Designing a minibinder for a DUF488 family protein

The target is a DUF488 family protein from Eubacteriales: MKNKISGKVYTASVSRIKELAEFCAEIWLITRAGKDIAGTIRVRGLSPGPALYQDYLEKWKDADPERWWPQYQARFKEELKQPEKRAALHRLWLLLREGKNVALVCFCPDYRYCHRTIVGDLLREKGVAVEEMSPLADRKERKSGEFFIQEAFNFGL

The starting design is a 67-residue minibinder: MKKIDFWEAFYLIYLILEKNNISFEAFEKYLLYKSGNYSPEEAEKIKSDKNFEIYEELYKIFMGGEL

In silico complex, binder last:
Amino acid sequence: MKNKISGKVYTASVSRIKELAEFCAEIWLITRAGKDIAGTIRVRGLSPGPALYQDYLEKWKDADPERWWPQYQARFKEELKQPEKRAALHRLWLLLREGKNVALVCFCPDYRYCHRTIVGDLLREKGVAVEEMSPLADRKERKSGEFFIQEAFNFGL
Amino acid sequence: MKKIDFWEAFYLIYLILEKNNISFEAFEKYLLYKSGNYSPEEAEKIKSDKNFEIYEELYKIFMGGEL
Repeated sequence: MKNKISGKVYTASVSRIKELAEFCAEIWLITRAGKDIAGTIRVRGLSPGPALYQDYLEKWKDADPERWWPQYQARFKEELKQPEKRAALHRLWLLLREGKNVALVCFCPDYRYCHRTIVGDLLREKGVAVEEMSPLADRKERKSGEFFIQEAFNFGL
Repeated sequence: MKKIDFWEAFYLIYLILEKNNISFEAFEKYLLYKSGNYSPEEAEKIKSDKNFEIYEELYKIFMGGEL
């Protein structure tokens, strides 16, 4: 069975959209809520579902992510089994099969605790080239938790 | 019996759609119907589609792929 993938995936913060537009065929905003952003396509199928997102807002965003990330990750992976989320993954697969690069962007400043990384890791397991664009991957230290909280409030979530 | 993953399932879906000259968009409407996200008019349209039995076979493959 021939199932060759030649397109690459980039995962990033929305702050990198201008750069990504130079080499990605599509930029997918994988957030449930927040402002629409020019040059992106919102794909809620790869965002956390309403219940998971609500639990994040109410219980976890202000807590140590090491305490809640395993549960979040497990629930998001379970959500990916739903037909609509599989359809989003299939549309991504079609683009990558055509050799197109696709960016998956969200507002999270810390990629280690972000659903974009869950999707990226899934794709890596299938042999897709995936690159995270976060400066934090270069071992720069930031107060990403504090910044992330302010970003969520600013977008009216 | 050999299990397939979701990536292999996507390829099988692609081949079946191509063979039958069916767009993925048409199958997506069936997926919305199966998820309960439909209007009465959309439900009647999909159930009367000449490809309805093909969509049901595609659905089994599509949902059977392991993540």

Every structure and outcome here is computed rather than measured.

The first candidate is D5E, in the binder's opening loop, where D5 rests against the target's K126 and forms a salt bridge with it. For this variant, predicted binding deteriorates. E5 keeps the salt bridge but loses the packing, which suggests that the shorter aspartate fits better. The starting design remains the current lead.

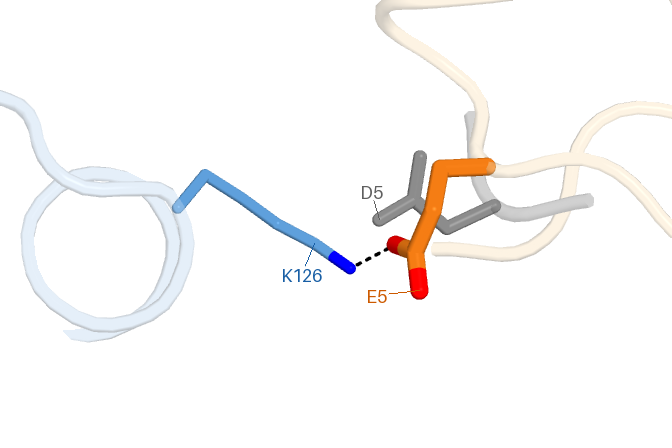
D5E beside target K126, with the old side chain in gray, the new one in orange and the target's residue in blue. Each close-up shows one of several predicted models, with close polar atoms joined by dashes; some don't hold up in repeat predictions, and the text doesn't count them.

W7F shrinks an aromatic residue in binder helix 1. W7 lies against target I5, W93, L123, K126 and V128 and makes a backbone hydrogen bond to N3. The substitution yields a binder expected to grip about as firmly as the current lead, and it is not kept. F7 loses N3 and I5 but retains the rest, so a smaller ring seems sufficient for this largely hydrophobic patch.

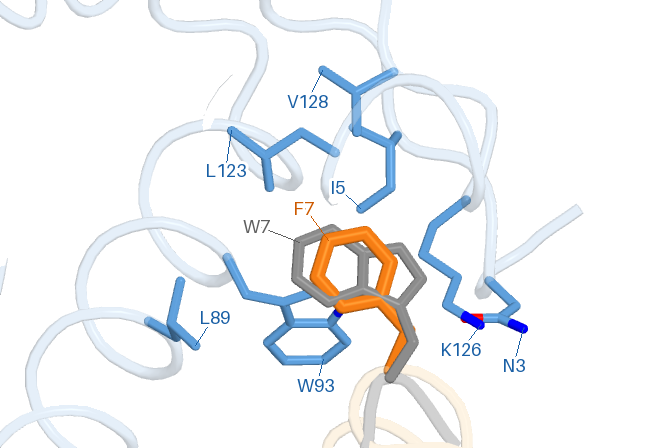
W7F among target N3, I5, W93, L123, K126 and V128.

Next door, E8F replaces a glutamate that only grazes target N3. Engineered into the current lead, it loosens predicted binding. F8 finds no lasting partner, while binder Y14 and F24 gain contacts with target R97 and L94. The contacts do not readily explain the decline.

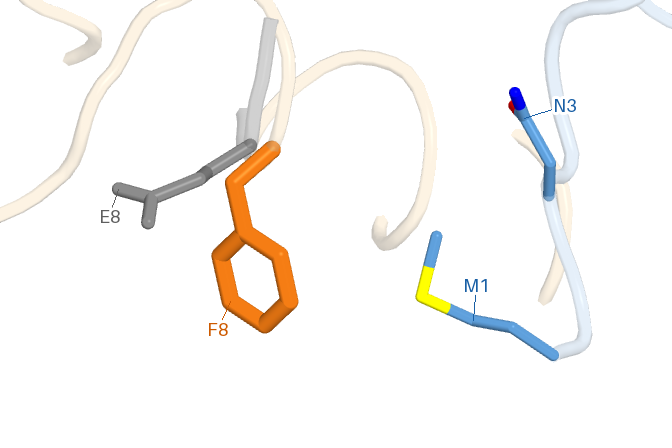
E8F near target M1 and N3.

The next candidate combines F6H, E8G and S35D. Binder F6 sits against target L122 and K126, E8 brushes target N3, and S35 in helix 2 stays clear of the interface. For this variant, binding is predicted to weaken. H6 keeps K126 but loses L122, and neither G8 nor D35 engages the target. A more polar ring or a helix-loosening glycine could be responsible, but their effects cannot be separated here.

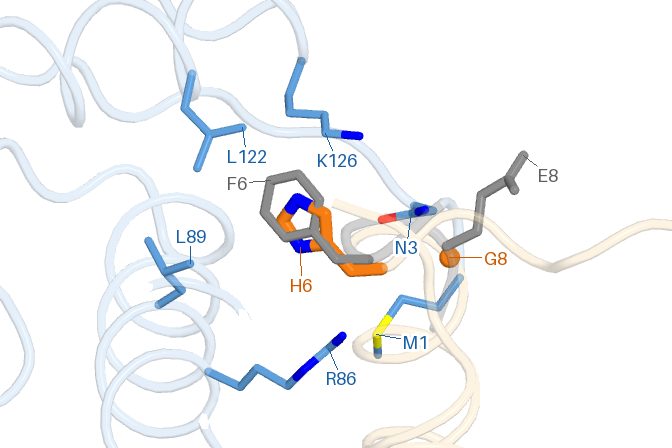
F6H and E8G with target N3, L89, L122 and K126.

In binder helix 2, E25I replaces a glutamate that forms a salt bridge with target R91. It yields a binder predicted to grip more firmly, which becomes the current lead. I25 itself makes no stable contact with the target. Binder F24, however, trades target A87 for L94, and binder E8 settles against target N3. The benefit may be indirect, though F24 also reaches L94 in earlier candidates that bring no gain.

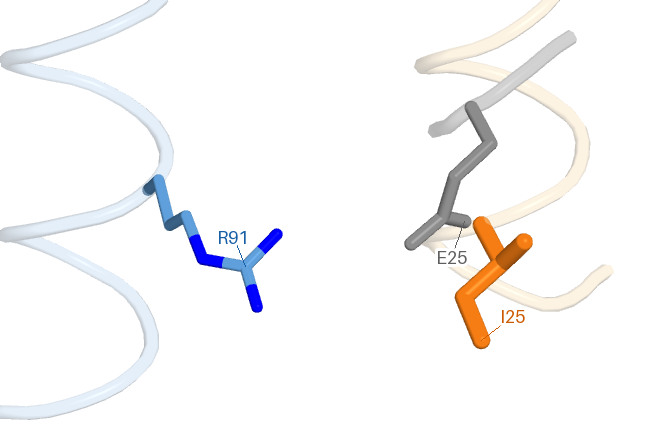
E25I beside target R91.

One turn along the helix, E28I changes a glutamate that now only skims target R91. Built into the current lead, it loosens modelled binding. I28 makes just a glancing contact with target L94, and binder E8 slips off target N3. The substitution may give up a useful charge near R91 for very little hydrophobic burial.

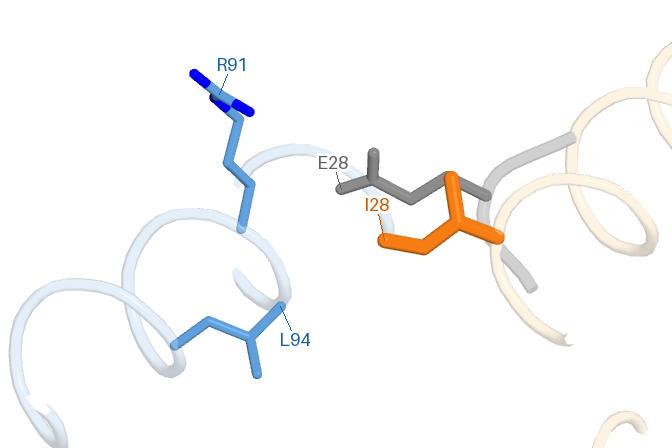
E28I near target R91 and L94.

W7K puts a lysine where the binder's tryptophan meets target I5, W93, L96, L123, K126 and V128 and hydrogen-bonds to N3. For this variant, predicted binding deteriorates sharply. The binder can no longer be placed reliably on the target, so there are no new contacts to read. A flexible, charged chain is probably a poor substitute for a ring among these nonpolar side chains.

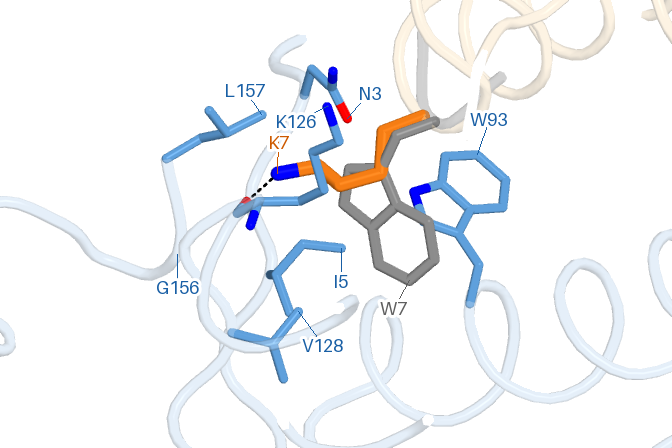
W7K with target N3, I5, W93, K126 and V128.

D5E, M63N and L67Q alter both ends of the binder. D5 pairs with target K126, M63 in helix 4 leans on target P83 and R86, and the terminal L67 covers target L80 and K81. Together they yield a binder expected to grip far less firmly. E5 and N63 lose their hold, while Q67 touches K81, hydrogen-bonds to R86 and makes a backbone hydrogen bond to K126. The new bonds apparently cannot replace the lost salt bridge and nonpolar contacts, although no single substitution can take all the blame.

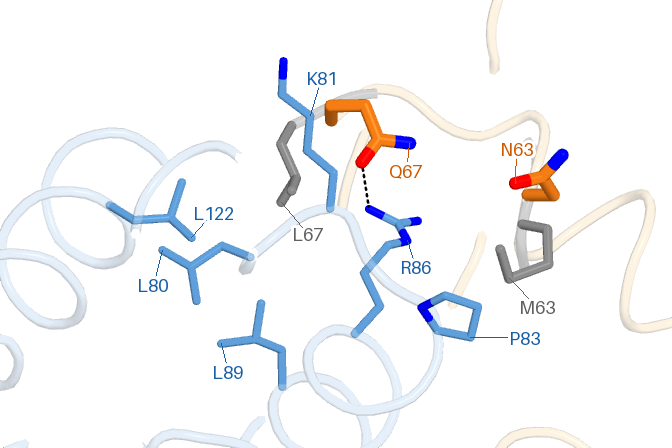
L67Q and M63N with target L80, K81, P83 and R86.

F6H now comes alone, replacing a binder ring that contacts target L89, L122 and K126. In the current lead, it greatly loosens predicted binding. H6 stays with K126 but leaves both leucines, suggesting that this spot suits a nonpolar side chain better than a polar ring.

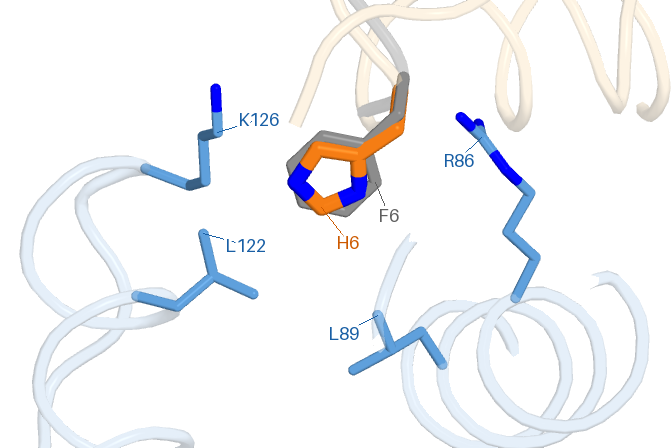
F6H with target R86, L89, L122 and K126.

G65N adds a side chain in the binder's tail, where G65 makes a backbone hydrogen bond to target R86. For this variant, computed binding falls steeply. N65 still hydrogen-bonds to R86, but the backbone bond is gone. Glycine may let the tail adopt a shape that is harder for larger residues.

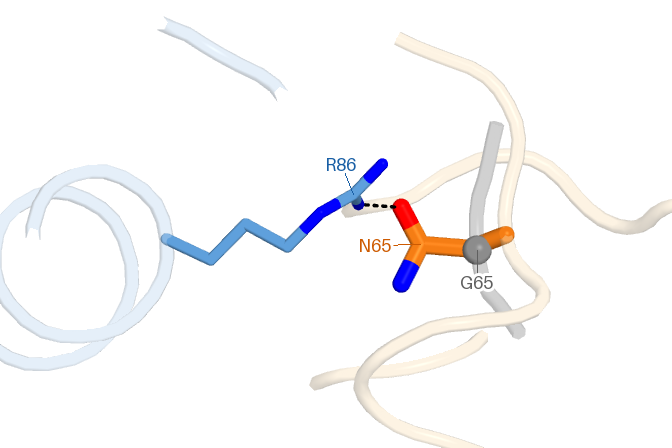
G65N beside target R86.

F62Q changes a ring in binder helix 4 that rests on target R86, A87 and H90, at a position that also has a backbone hydrogen bond to R86. It yields a binder predicted to grip more firmly, and it joins E25I in the current lead. Q62 keeps the interactions with R86, lets go of A87 and hydrogen-bonds to H90. Binder I13, L31 and Y59 also gain contacts with target H90, A87 and P83, respectively. A polar partner for the histidine, with closer packing around it, plausibly explains the gain.

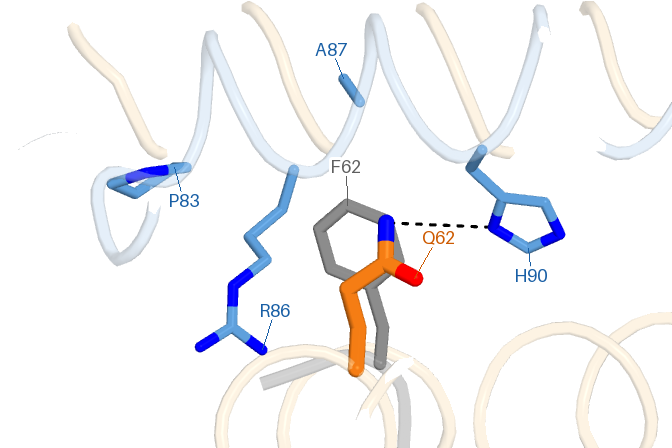
F62Q with target P83, R86, A87 and H90.

F6K places a positive charge where binder F6 meets target L122 and K126. Engineered into the current lead, it severely loosens predicted binding. No trustworthy bound arrangement emerges. Lysine probably suits neither the target's leucine nor the like charges of target R86 and K126.

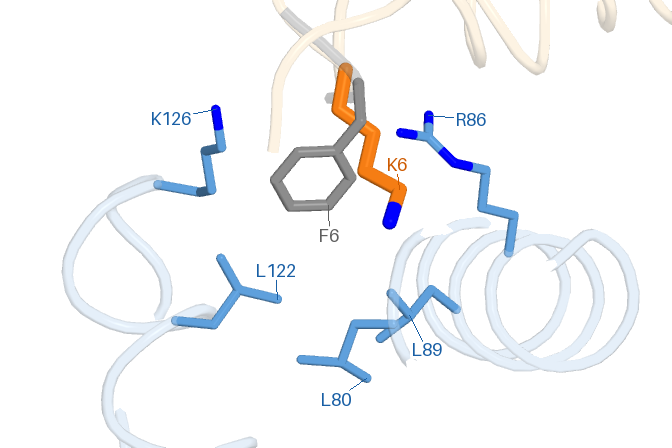
F6K with target R86, L89, L122 and K126.

W7R swaps in arginine for the binder tryptophan that lies against target W93, L123, K126 and V128 and hydrogen-bonds to N3. For this variant, binding is expected to deteriorate greatly. As with W7K, the prediction does not settle on a reliable complex. Since phenylalanine is tolerated, the site seems to need a nonpolar ring more than sheer size.

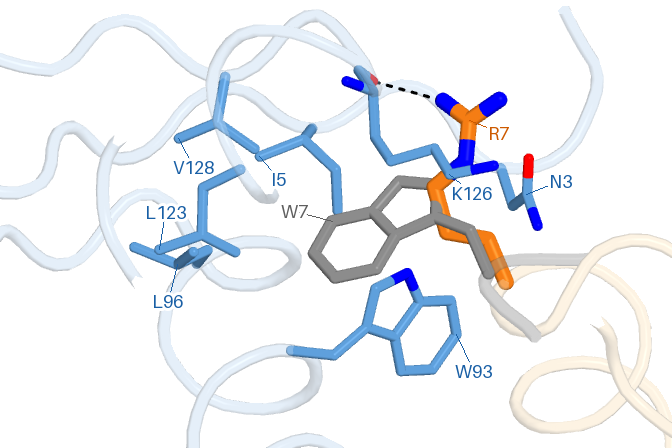
W7R with target N3, W93, L123, K126 and V128.

Another candidate joins D5Y, Y11M and I13T. Binder D5 pairs with target K126, and I13 touches target H90. Binder Y11 lies along target K2, N3, W93 and R97 and hydrogen-bonds to the backbone of M1. The combination yields a much weaker predicted grip. Y5 only brushes K126, M11 keeps N3, W93 and R97 but loses M1 and K2, and T13 still reaches H90. The missing salt bridge is one plausible cause among several, and new contacts with target P83 and E84 do not appear to compensate.

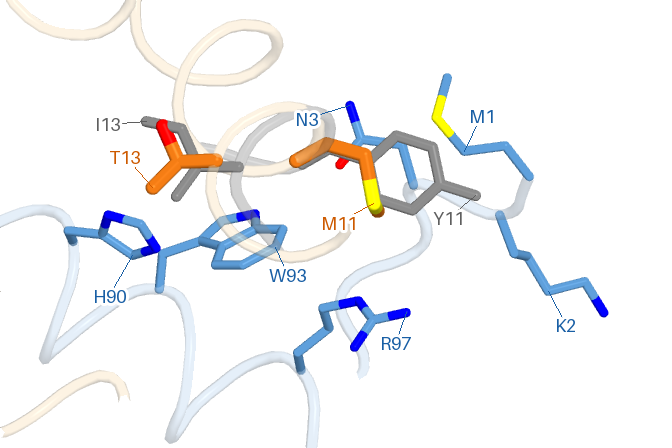
Y11M and I13T with target M1, K2, N3, H90, W93 and R97.

F6E brings a negative charge to the binder position facing target L122 and K126. Introduced into the current lead, it loosens modelled binding. E6 gives up those contacts and forms a salt bridge with target R86. That pairing may be why glutamate costs less than lysine, without making up for the lost nonpolar surface.

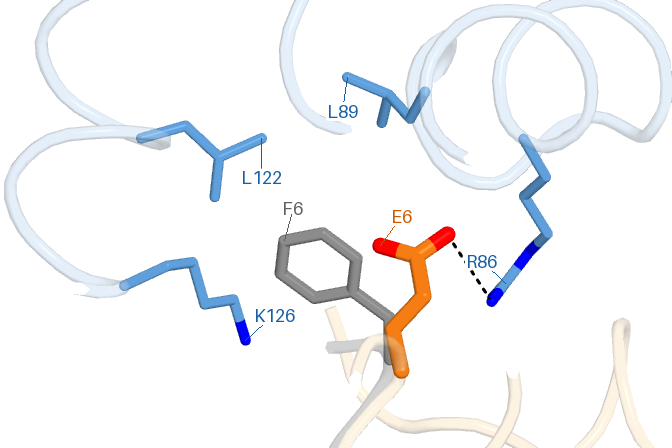
F6E with target R86, L89, L122 and K126.

I13F, Y14L and E28F come together. Binder I13 touches target H90, Y14 lies across target W93, L94 and R97, and E28 forms a salt bridge with target R91. For this variant, predicted binding drops sharply, and the binder has no dependable placement. Crowding at H90, loss of the tyrosine ring and loss of the charge pair are all possible reasons.

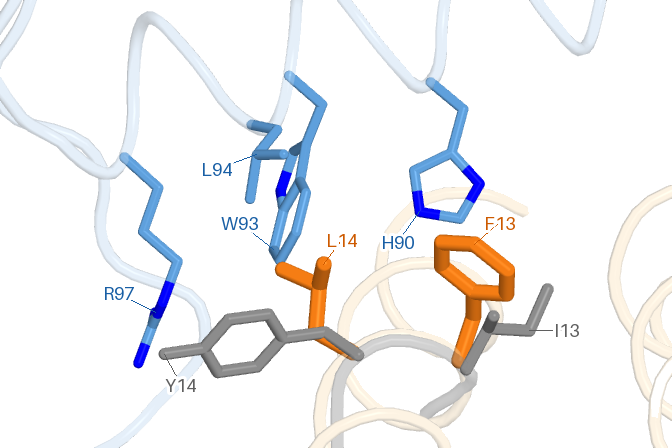
Y14L and I13F laid onto the earlier design's pose, with target H90, W93, L94 and R97.

The next candidate carries F6I, Y11E and L67V. Binder F6 contacts target L122 and K126, Y11 meets target M1, K2, N3, W93 and R97, and L67 rests on target L80, K81 and R86. The set yields a binder predicted to grip more firmly, and all three substitutions enter the current lead. I6 only grazes R86 and K126. E11 stays against W93 and forms salt bridges with target K4 and R97, while V67 keeps its predecessor's contacts and adds L122. The charge pairs may help, and V67 may cover the leucine that position 6 leaves, but none of these changes is tested alone.

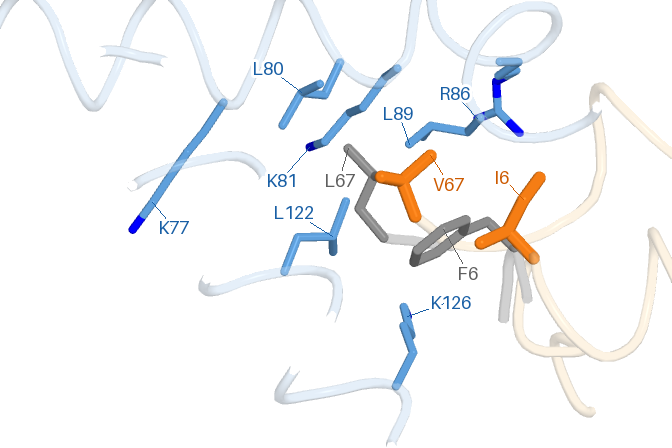
L67V and F6I with target L80, K81, R86, L122 and K126.

Y14Q, F24N and G65Q introduce amides at separate binder sites. Y14 lies on target W93, L94 and R97 and hydrogen-bonds to R97, F24 contacts target H90, R91 and L94, and G65 has its backbone bond to target R86. Engineered into the current lead, they greatly loosen predicted binding. Q14 retains only W93 and N24 only L94. Q65 keeps the backbone bond, but binder Q62 and M63 lose hydrogen bonds to H90 and R86, respectively. Lost aromatic coverage is a likely contributor, and replacing the glycine may also disturb the tail.

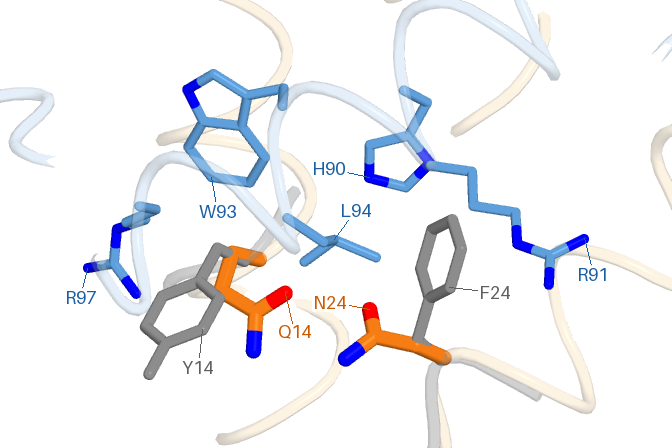
Y14Q and F24N with target H90, R91, W93, L94 and R97.

The best design overall carries F6I, Y11E, E25I, F62Q and L67V. Its interface is modelled with confidence, and it is predicted to bind far better than the start.

Its sequence is: MKKIDIWEAFELIYLILEKNNISFIAFEKYLLYKSGNYSPEEAEKIKSDKNFEIYEELYKIQMGGEV

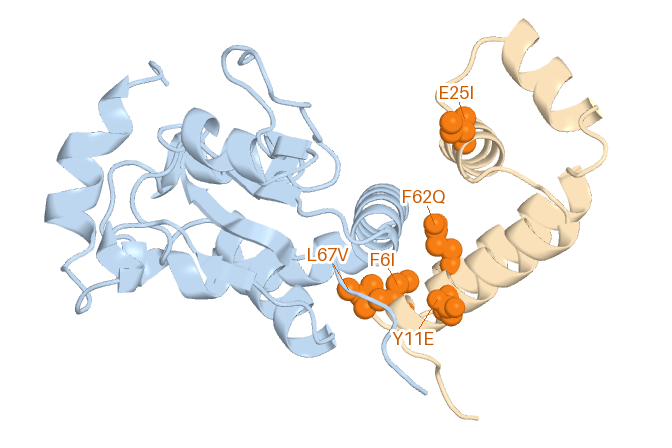
The final complex, with the target in pale blue, the binder in pale orange and the side chains that differ from the start as orange spheres.

Against this target, the predictions favor a hydrophobic center with well-placed polar partners around it. Binder position 7 wants tryptophan or phenylalanine against target W93, L123, K126 and V128. Binder F10, I13, Y14, F24 and F27 cover the target helix from L89 to R97, although F10 and F27 are never varied and the others change only in combinations. Position 6 does best when nonpolar, as phenylalanine or, alongside E11 and V67, isoleucine.

Around that center, the favored design has aspartate at binder position 5 for target K126, glutamate at 11 for target K4 and R97, and glutamine at 62 for target H90. The binder's M63, G65 and V67 gather around target R86, with the nonpolar side chains also reaching target L80, P83 and L122. A salt bridge is not always worth keeping: isoleucine is preferred at binder position 25, while glutamate fares better than the replacements tried at 8 and 28.

The predictions argue against a positive charge at binder position 7, histidine or either charge at 6, and replacing the glycine at 65. With less certainty, since the evidence comes from combined substitutions, they also disfavor removing the rings at 14 and 24 or making 63 and 67 polar.